# Designing a minibinder for an archaeal N-acetyltransferase

The target is 2,3,4,5-tetrahydropyridine-2,6-dicarboxylate N-acetyltransferase from Archaea.

Target sequence: MKFRDFEPEISYSAFIARGARIIGKVKIEDNSSLWFNIVIRGDKDEIIIGKYSNIQDNSTLHTSPSHPVIIGNYVTIGHNCVIHGAEIKNNVLIGMGAIIMNGSRIGENSIVGAGALVTENKKFPPNSLILGFPAKIKRTITQEEIESIKNNALNYVRLAEEYR

Starting binder sequence: SAAESVAKLVDAAIRAYGNNPEVREYAESEDDELQAIAIVLVLVKSNNNFSREALRDILRAAQEALRDPDMTEEEREVLREIIASLQAKLRQ

The two are predicted to dock like this:
Amino acid sequence: MKFRDFEPEISYSAFIARGARIIGKVKIEDNSSLWFNIVIRGDKDEIIIGKYSNIQDNSTLHTSPSHPVIIGNYVTIGHNCVIHGAEIKNNVLIGMGAIIMNGSRIGENSIVGAGALVTENKKFPPNSLILGFPAKIKRTITQEEIESIKNNALNYVRLAEEYR
Amino acid sequence: SAAESVAKLVDAAIRAYGNNPEVREYAESEDDELQAIAIVLVLVKSNNNFSREALRDILRAAQEALRDPDMTEEEREVLREIIASLQAKLRQ
Repeated sequence: MKFRDFEPEISYSAFIARGARIIGKVKIEDNSSLWFNIVIRGDKDEIIIGKYSNIQDNSTLHTSPSHPVIIGNYVTIGHNCVIHGAEIKNNVLIGMGAIIMNGSRIGENSIVGAGALVTENKKFPPNSLILGFPAKIKRTITQEEIESIKNNALNYVRLAEEYR
Repeated sequence: SAAESVAKLVDAAIRAYGNNPEVREYAESEDDELQAIAIVLVLVKSNNNFSREALRDILRAAQEALRDPDMTEEEREVLREIIASLQAKLRQ
């Protein structure tokens, strides 16, 4: 959907489920999947979704001025998440129902627990398990967990092919 | 004070990363001593390319912090984990 002079740039290989609303300055890269009833609205700053990433049902991505949403590669955004003006690095899993606020950054190879609240301007280093309301570092994540995040992202690429 | 001991530990970790501005940014986003120590733990465990000098610098700062009487037991537990990790890396 166009907003002013901006319309989404969507890779041919991306999957867009019915009911997904994608508005404004949004770039969606190869083999990403955007699931049912999501809202992605790039009308205050840009939104970029990297390769092999999935945004699951009922999640909202929105921006503020000077706070774009930058989603890396192999990222999973679980159901009912709110990602607002935040940067999510590569190979991150965001648990369902999490809220990620303006100016925050989730380092690569990290897990944000279900229902977590990442408050404004928090910067978490790579390899972090991030839990709670408000969210805090609990421990490092294991190599098995790092591989599991990537495998989950790739499973969603395959699942999206079944829905084409 | 505990704050001073934690600041020295954080500074040693930042230096070990070559004064990387992103690493400095992680530390500056926290004003809670326990969470700053937890960030150092994550940084130590996430990097296998520290020089031995850097490992010894962080280890010394962590050991000094553990001796600070103002540390809480929770902070001491994380400091002990940092020390154990650094000692294991130095034995390799």

All structures and binding outcomes here are computer predictions, not measurements.

## The binder's helices along the target's surface

Does I39V+K45E strengthen the binder's predicted hold on the target? Yes, it strengthens predicted binding greatly. Both replacements lie in binder helix 3. I39 rests against target P125, and the smaller V39 touches both P125 and target I137. E45 lies against target T140, as K45 does, and adds a hydrogen bond to it, while binder V42 loses contact with that threonine.

A better nonpolar fit and an acid near a lysine-rich surface may both help, but their effects cannot be separated. Both replacements enter the parent sequence, the best design so far, on which each new trial builds.

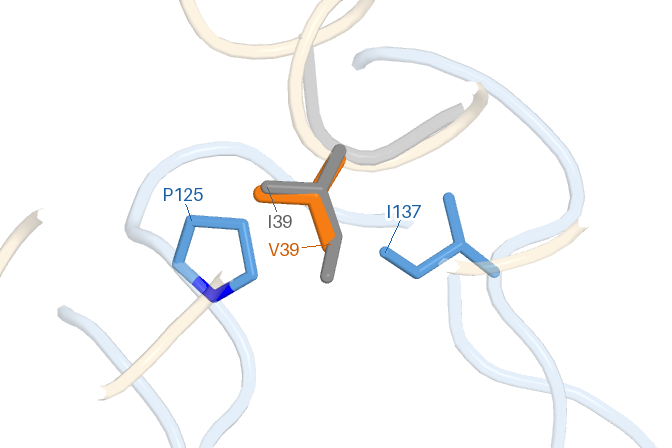
I39V beside target P125 and I137, with the old side chain gray, the new one orange and target residues blue. The close-ups each come from a single predicted structure, whose polar contacts are dashed; the text goes by what most predictions agree on, which may be fewer bonds.

Should we expect Y26I+S46T to boost binding? No, expect a decline. In binder helix 2, the Y26 ring spans target K123, F124, P125 and P126, whereas I26 no longer reaches P126. T46, in helix 3, touches target N127 just as serine does. The backbone of binder E22 gains a hydrogen bond to target R105, but binder A38 parts from target I137. Aromatic rings sit well against prolines, so losing the ring is a plausible cost. The parent sequence is unchanged.

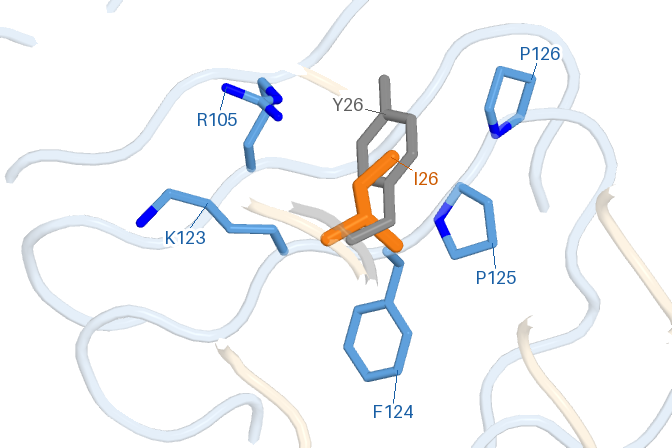
Y26I with target R105, K123, F124, P125 and P126.

What effect does E25D+Y26W have on computed affinity? It has no discernible effect. In helix 2, the shorter D25 preserves the salt bridge to target R105 and also leans against target K123. W26 covers the same target stretch as tyrosine, K123 through P126. Keeping an acid and an aromatic ring apparently preserves what this patch needs. Neither replacement is carried forward from this trial.

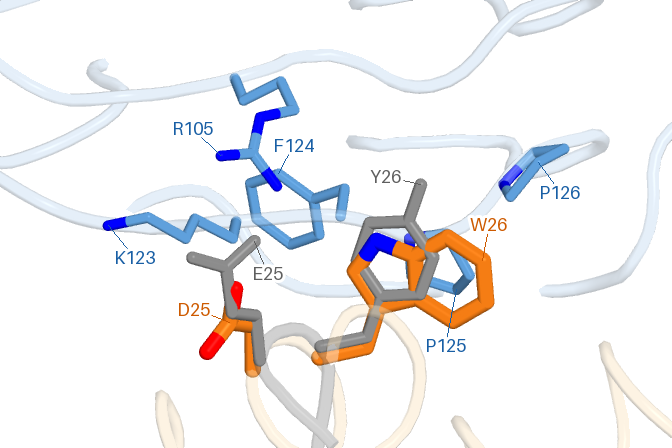
E25D+Y26W with target R105 and K123 through P126.

Might E30D+A38W make this a weaker binder in the prediction? Not weaker, just about equivalent. In the binder loop between helices 2 and 3, D30 keeps the salt bridge to target K122, nestles against that lysine and also pairs with target K136. In helix 3, A38 touches only target I137, while W38 extends to K138 and R139. Binder E25, Q35 and V42 gain contacts too. The richer contacts do not explain the flat result, and the parent sequence stays.

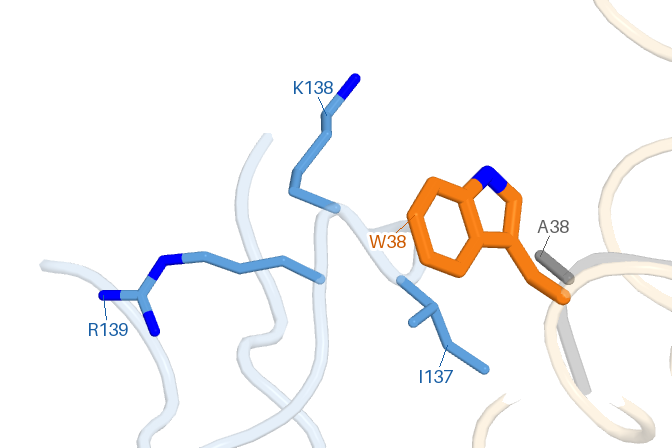
A38W beside target I137, K138 and R139.

Does V42E+L43F tighten the modelled hold on the target? No, predicted binding gets much weaker. In the parent sequence's helix 3, V42 sits against target P125 and L43 only grazes it. The variant cannot be placed reliably on the target, so its contacts are unknown. A charge against the proline ring could be costly, and the larger phenylalanine could disturb helix packing. Both are discarded.

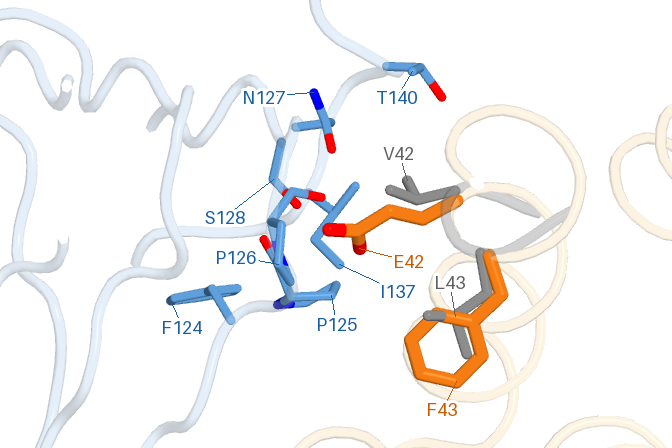
V42E+L43F laid onto the earlier design's pose, with target F124 through S128, I137 and T140.

Is a boost in binding to be expected from Q35V+V39I? No, expect a steep decline. Q35, in binder helix 3, lies along target K136 and hydrogen bonds to the backbone of target I137, while binder V39 touches target P125 and I137. No dependable binding arrangement emerges for the variant. Valine's side chain cannot make the glutamine's hydrogen bond, a likely cost, although restoring the starting isoleucine at position 39 may also contribute. The parent sequence keeps Q35 and V39.

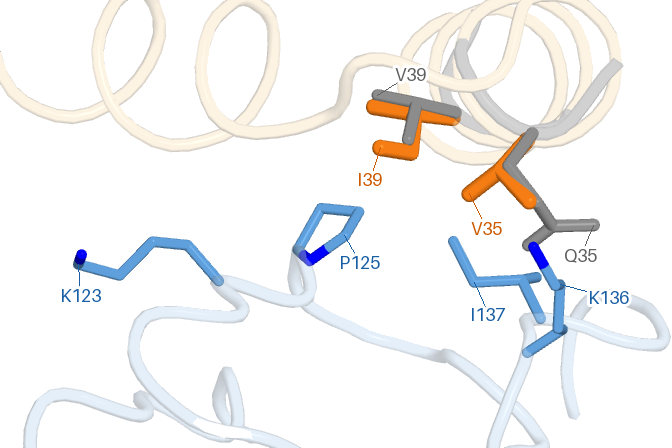
Q35V+V39I with target K123, P125, K136 and I137.

## The binder's connecting loop and its flanks

How does E30Q affect predicted affinity for the target? Predicted affinity increases greatly. E30 in the binder loop forms a salt bridge with target K122, whereas Q30 hydrogen bonds to the backbone of target K123. Neighbouring binder D31 takes up a salt bridge with K122, and binder E25 settles against K123.

Because this replacement comes alone, it earns the credit. An amide can donate a hydrogen bond where a carboxylate cannot, so the loop seems to gain a backbone anchor while still pairing with the lysine. E30Q joins the parent sequence.

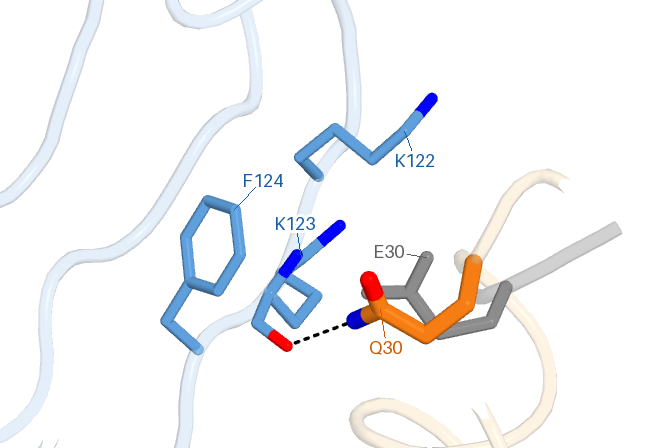
E30Q beside target K122, K123 and F124.

Could S29T+A38P make the design a weaker predicted binder? Yes, it is predicted to be weaker. In helix 2, T29 retains serine's contacts with target K122 and K123, including the hydrogen bond to the K123 backbone, but loses the backbone hydrogen bond with K122. P38 still touches target I137. Binder Q35, however, loses its hydrogen bond to I137 and binder V39 leaves target P125, although binder S46 gains a hydrogen bond to target N127. Proline may distort helix 3, and threonine's branch may crowd a close approach. Neither is kept.

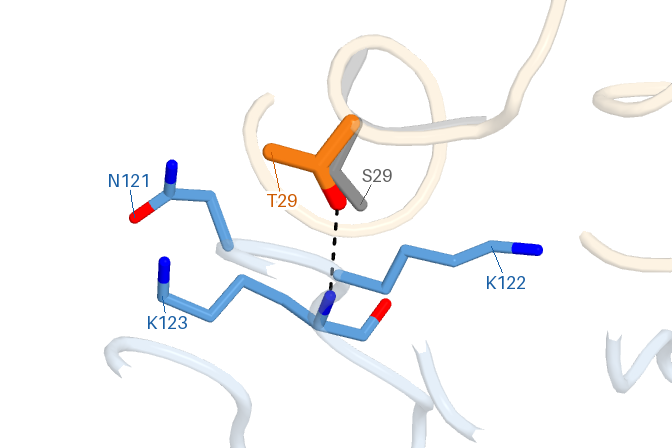
S29T with target N121, K122 and K123.

Does Y26W+A38M strengthen computed binding? Yes, the predicted hold is stronger. W26 covers target K123 through P126 as tyrosine does, and M38 takes over alanine's contact with target I137. Elsewhere, binder E22 gains a salt bridge to target R105, binder Q35 meets target I137 and binder V42 meets target N127, while binder E25 slips off target K123.

The larger side chains may fill the interface more fully. Y26W brings no net gain alongside E25D, which hints at a role for methionine or the combination, but neither replacement is tested alone. Both enter the parent sequence.

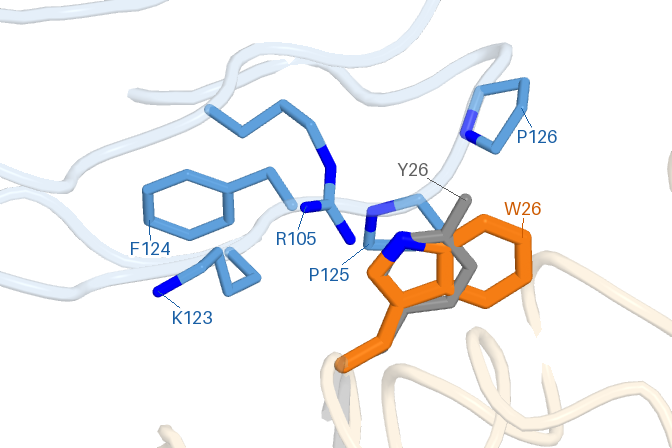
Y26W with target R105 and K123 through P126.

Should we expect E22L+D31N to improve binding? No, expect a large decline. E22 in helix 2 pairs with target R105, which L22 merely brushes. In the binder loop, D31 forms salt bridges with target K122 and K136, whereas N31 makes no lasting contact. Binder S29 also loses its backbone hydrogen bond with K122, though binder E25 regains target K123. Removing acids that face basic residues probably explains the drop, with each one's share unknown. The parent sequence retains both acids.

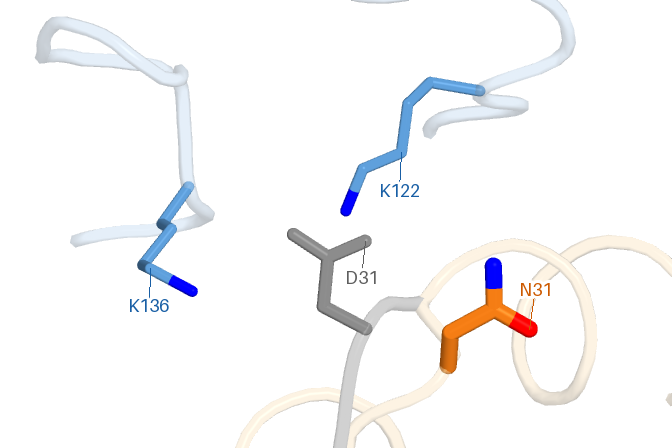
D31N with target K122 and K136.

What does Q30Y+S46Q do to modelled affinity? Modelled affinity decreases sharply. Y30 loses glutamine's hydrogen bond to the target K123 backbone and finds no stable contact in its place. Q46 touches target N127, as serine does. Binder S29 and Q35 fit less closely against target K122 and I137 respectively, while binder E25 gains contact with K123. The lost loop anchor is the likelier cause, given the result of E30Q alone, but S46Q cannot be cleared. Both are set aside.

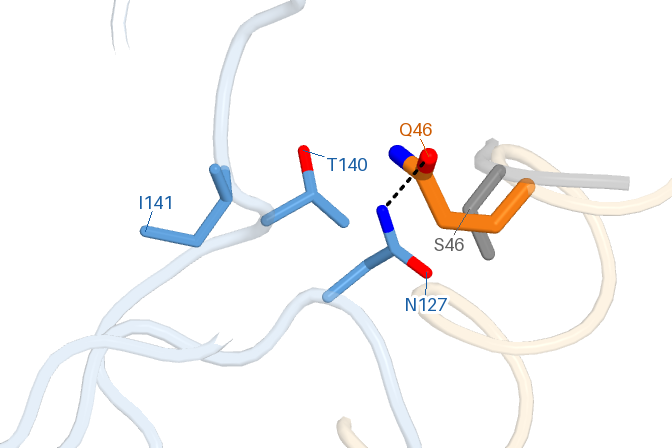
S46Q beside target N127, T140 and I141.

## The target's strand and the basic residues nearby

Might Q35Y+M38W weaken the binder in the prediction? Yes, it is predicted to be far weaker. In the parent sequence, Q35 lies against target K136 and I137 and hydrogen bonds to the I137 backbone, and M38 also touches I137. The variant's position on the target is too uncertain to assign contacts. W38 is tolerated alongside E30D, so suspicion falls on losing the glutamine or on crowding large rings onto adjacent turns of helix 3. The parent sequence stands.

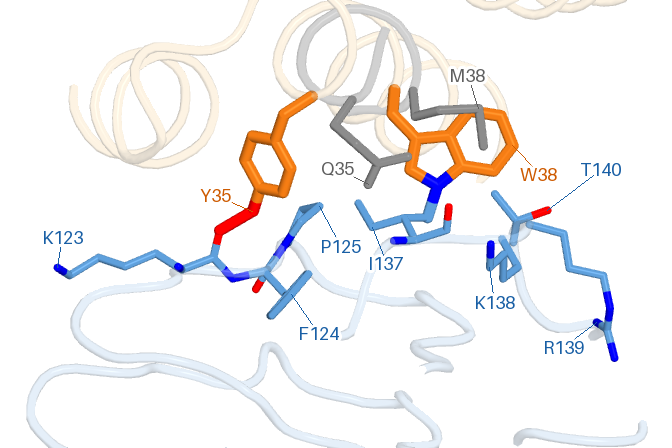
Q35Y+M38W with target K123 through P125 and I137 through T140.

Does E22D+Q35T give the binder a firmer predicted grip? No, predicted binding gets much weaker. D22 preserves the salt bridge to target R105. T35, however, only skims target K136 and I137, and the hydrogen bond to the I137 backbone is gone. Threonine is polar but probably too short to reach the strand, which suggests that binder position 35 needs length as well as hydrogen bonding ability. Neither replacement is retained.

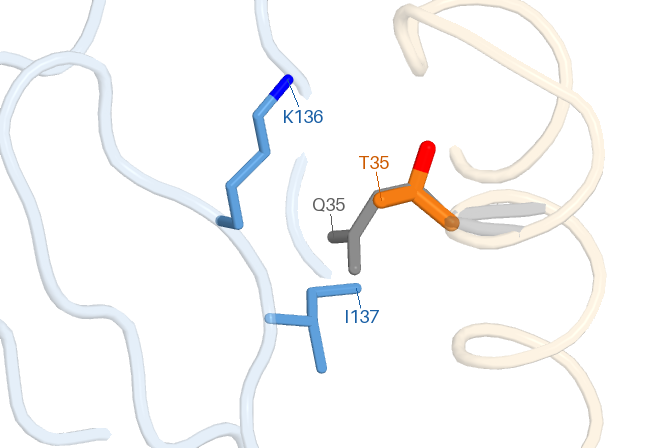
Q35T beside target K136 and I137.

Should we expect a boost in binding from S29R+D31F? No, expect a severe decline. The small S29 tucks against target K122 and K123 with hydrogen bonds involving the backbone, and D31 pairs with target K122 and K136. The variant yields no trustworthy arrangement, so any explanation is tentative. Arginine would bring bulk and positive charge next to the lysines, while phenylalanine removes the acid that complements them. Both are dropped.

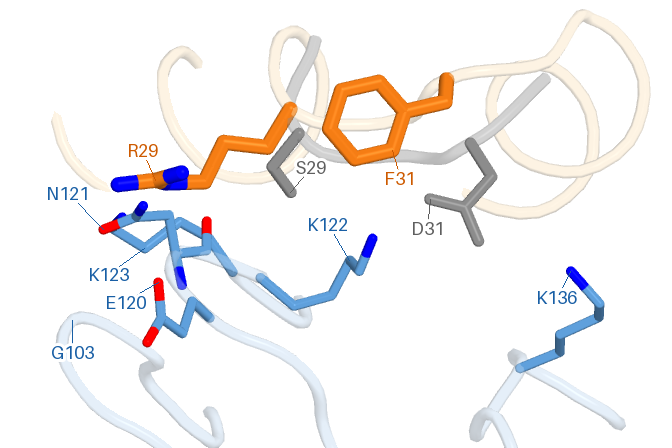
S29R+D31F laid onto the earlier design's pose, with target G103, E120 through K123, and K136.

What is the effect of M38I on computed affinity? Computed affinity decreases. I38 touches target I137, as methionine does. Binder V39 and V42 gain contact with I137 too, and V42 reaches target R139. Yet binder S29 loses its backbone hydrogen bond with target K122, and binder Q35 loses its bond to the I137 backbone. Isoleucine branches close to the helix and may shift how it sits, trading well-aligned hydrogen bonds for less useful packing. M38 stays in the parent sequence.

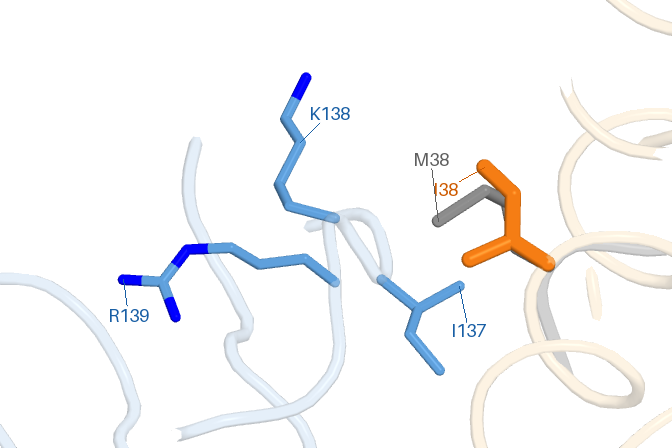
M38I with target I137, K138 and R139.

Would E22Q+V39F make this a weaker predicted binder? Yes, it is predicted to be much weaker. Neutral Q22 gives up the salt bridge to target R105 and has no persistent contact. F39 still meets target P125, but packing is lost between binder W26 and target F124, binder S29 and target K122, and binder Q35 and target I137. Binder E25 gains contact with target K123. The missing charge and a ring that props the surfaces apart could both contribute. Neither replacement is kept.

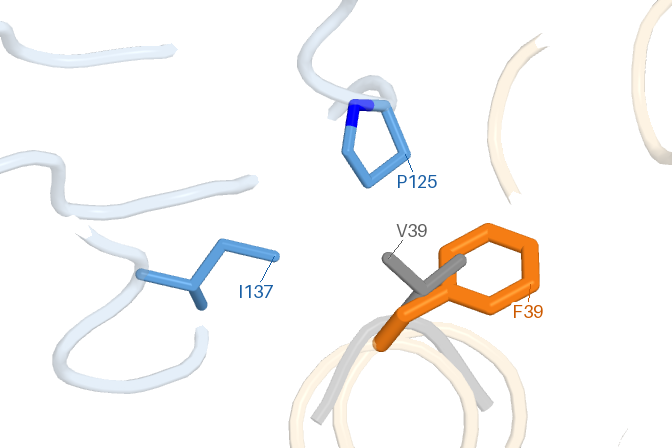
V39F beside target P125 and I137.

## The whole interface

The best design overall carries Y26W+E30Q+A38M+I39V+K45E. It is predicted to bind far better than the starting binder, and its interface is modelled with confidence.

Final binder sequence: SAAESVAKLVDAAIRAYGNNPEVREWAESQDDELQAIMVVLVLVESNNNFSREALRDILRAAQEALRDPDMTEEEREVLREIIASLQAKLRQ

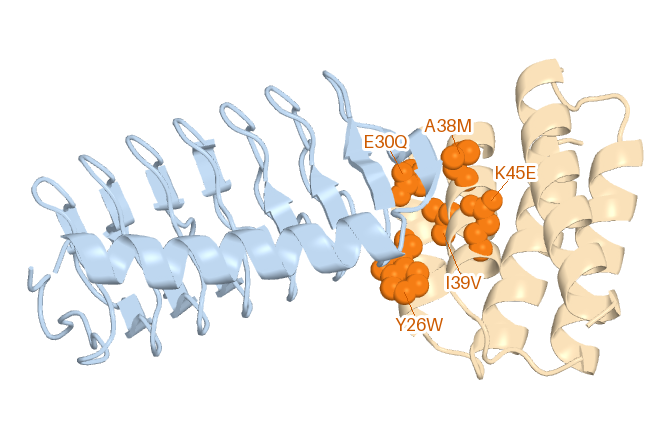
The final complex, with the target pale blue, the binder pale orange and side chains that differ from the start shown as orange spheres.

In binder helix 2, the predictions favor acids at positions 22 and 25 facing target R105, an aromatic ring at 26 across target K123 through P126, and a small serine at 29. In the loop, they favor glutamine at 30 for the target K123 backbone, the only gain traced to a single replacement, and aspartate at 31 for target K122 and K136.

In binder helix 3, they favor glutamine at 35 to reach the target I137 backbone, flexible methionine at 38 against I137, and compact valines at 39 and 42 against target P125. Glutamate at 45 hydrogen bonds to target T140, and serine at 46 sits beside target N127.

The predictions disfavor neutralizing binder positions 22 and 31, replacing Q35, removing the ring at 26, adding bulk at 29, 30 or 39, placing proline or isoleucine at 38, and putting an acid at 42. Most of these cautions come from paired replacements and remain inferences. Overall, the predictions favor complementary charges and preserved backbone hydrogen bonds over simply adding contacts.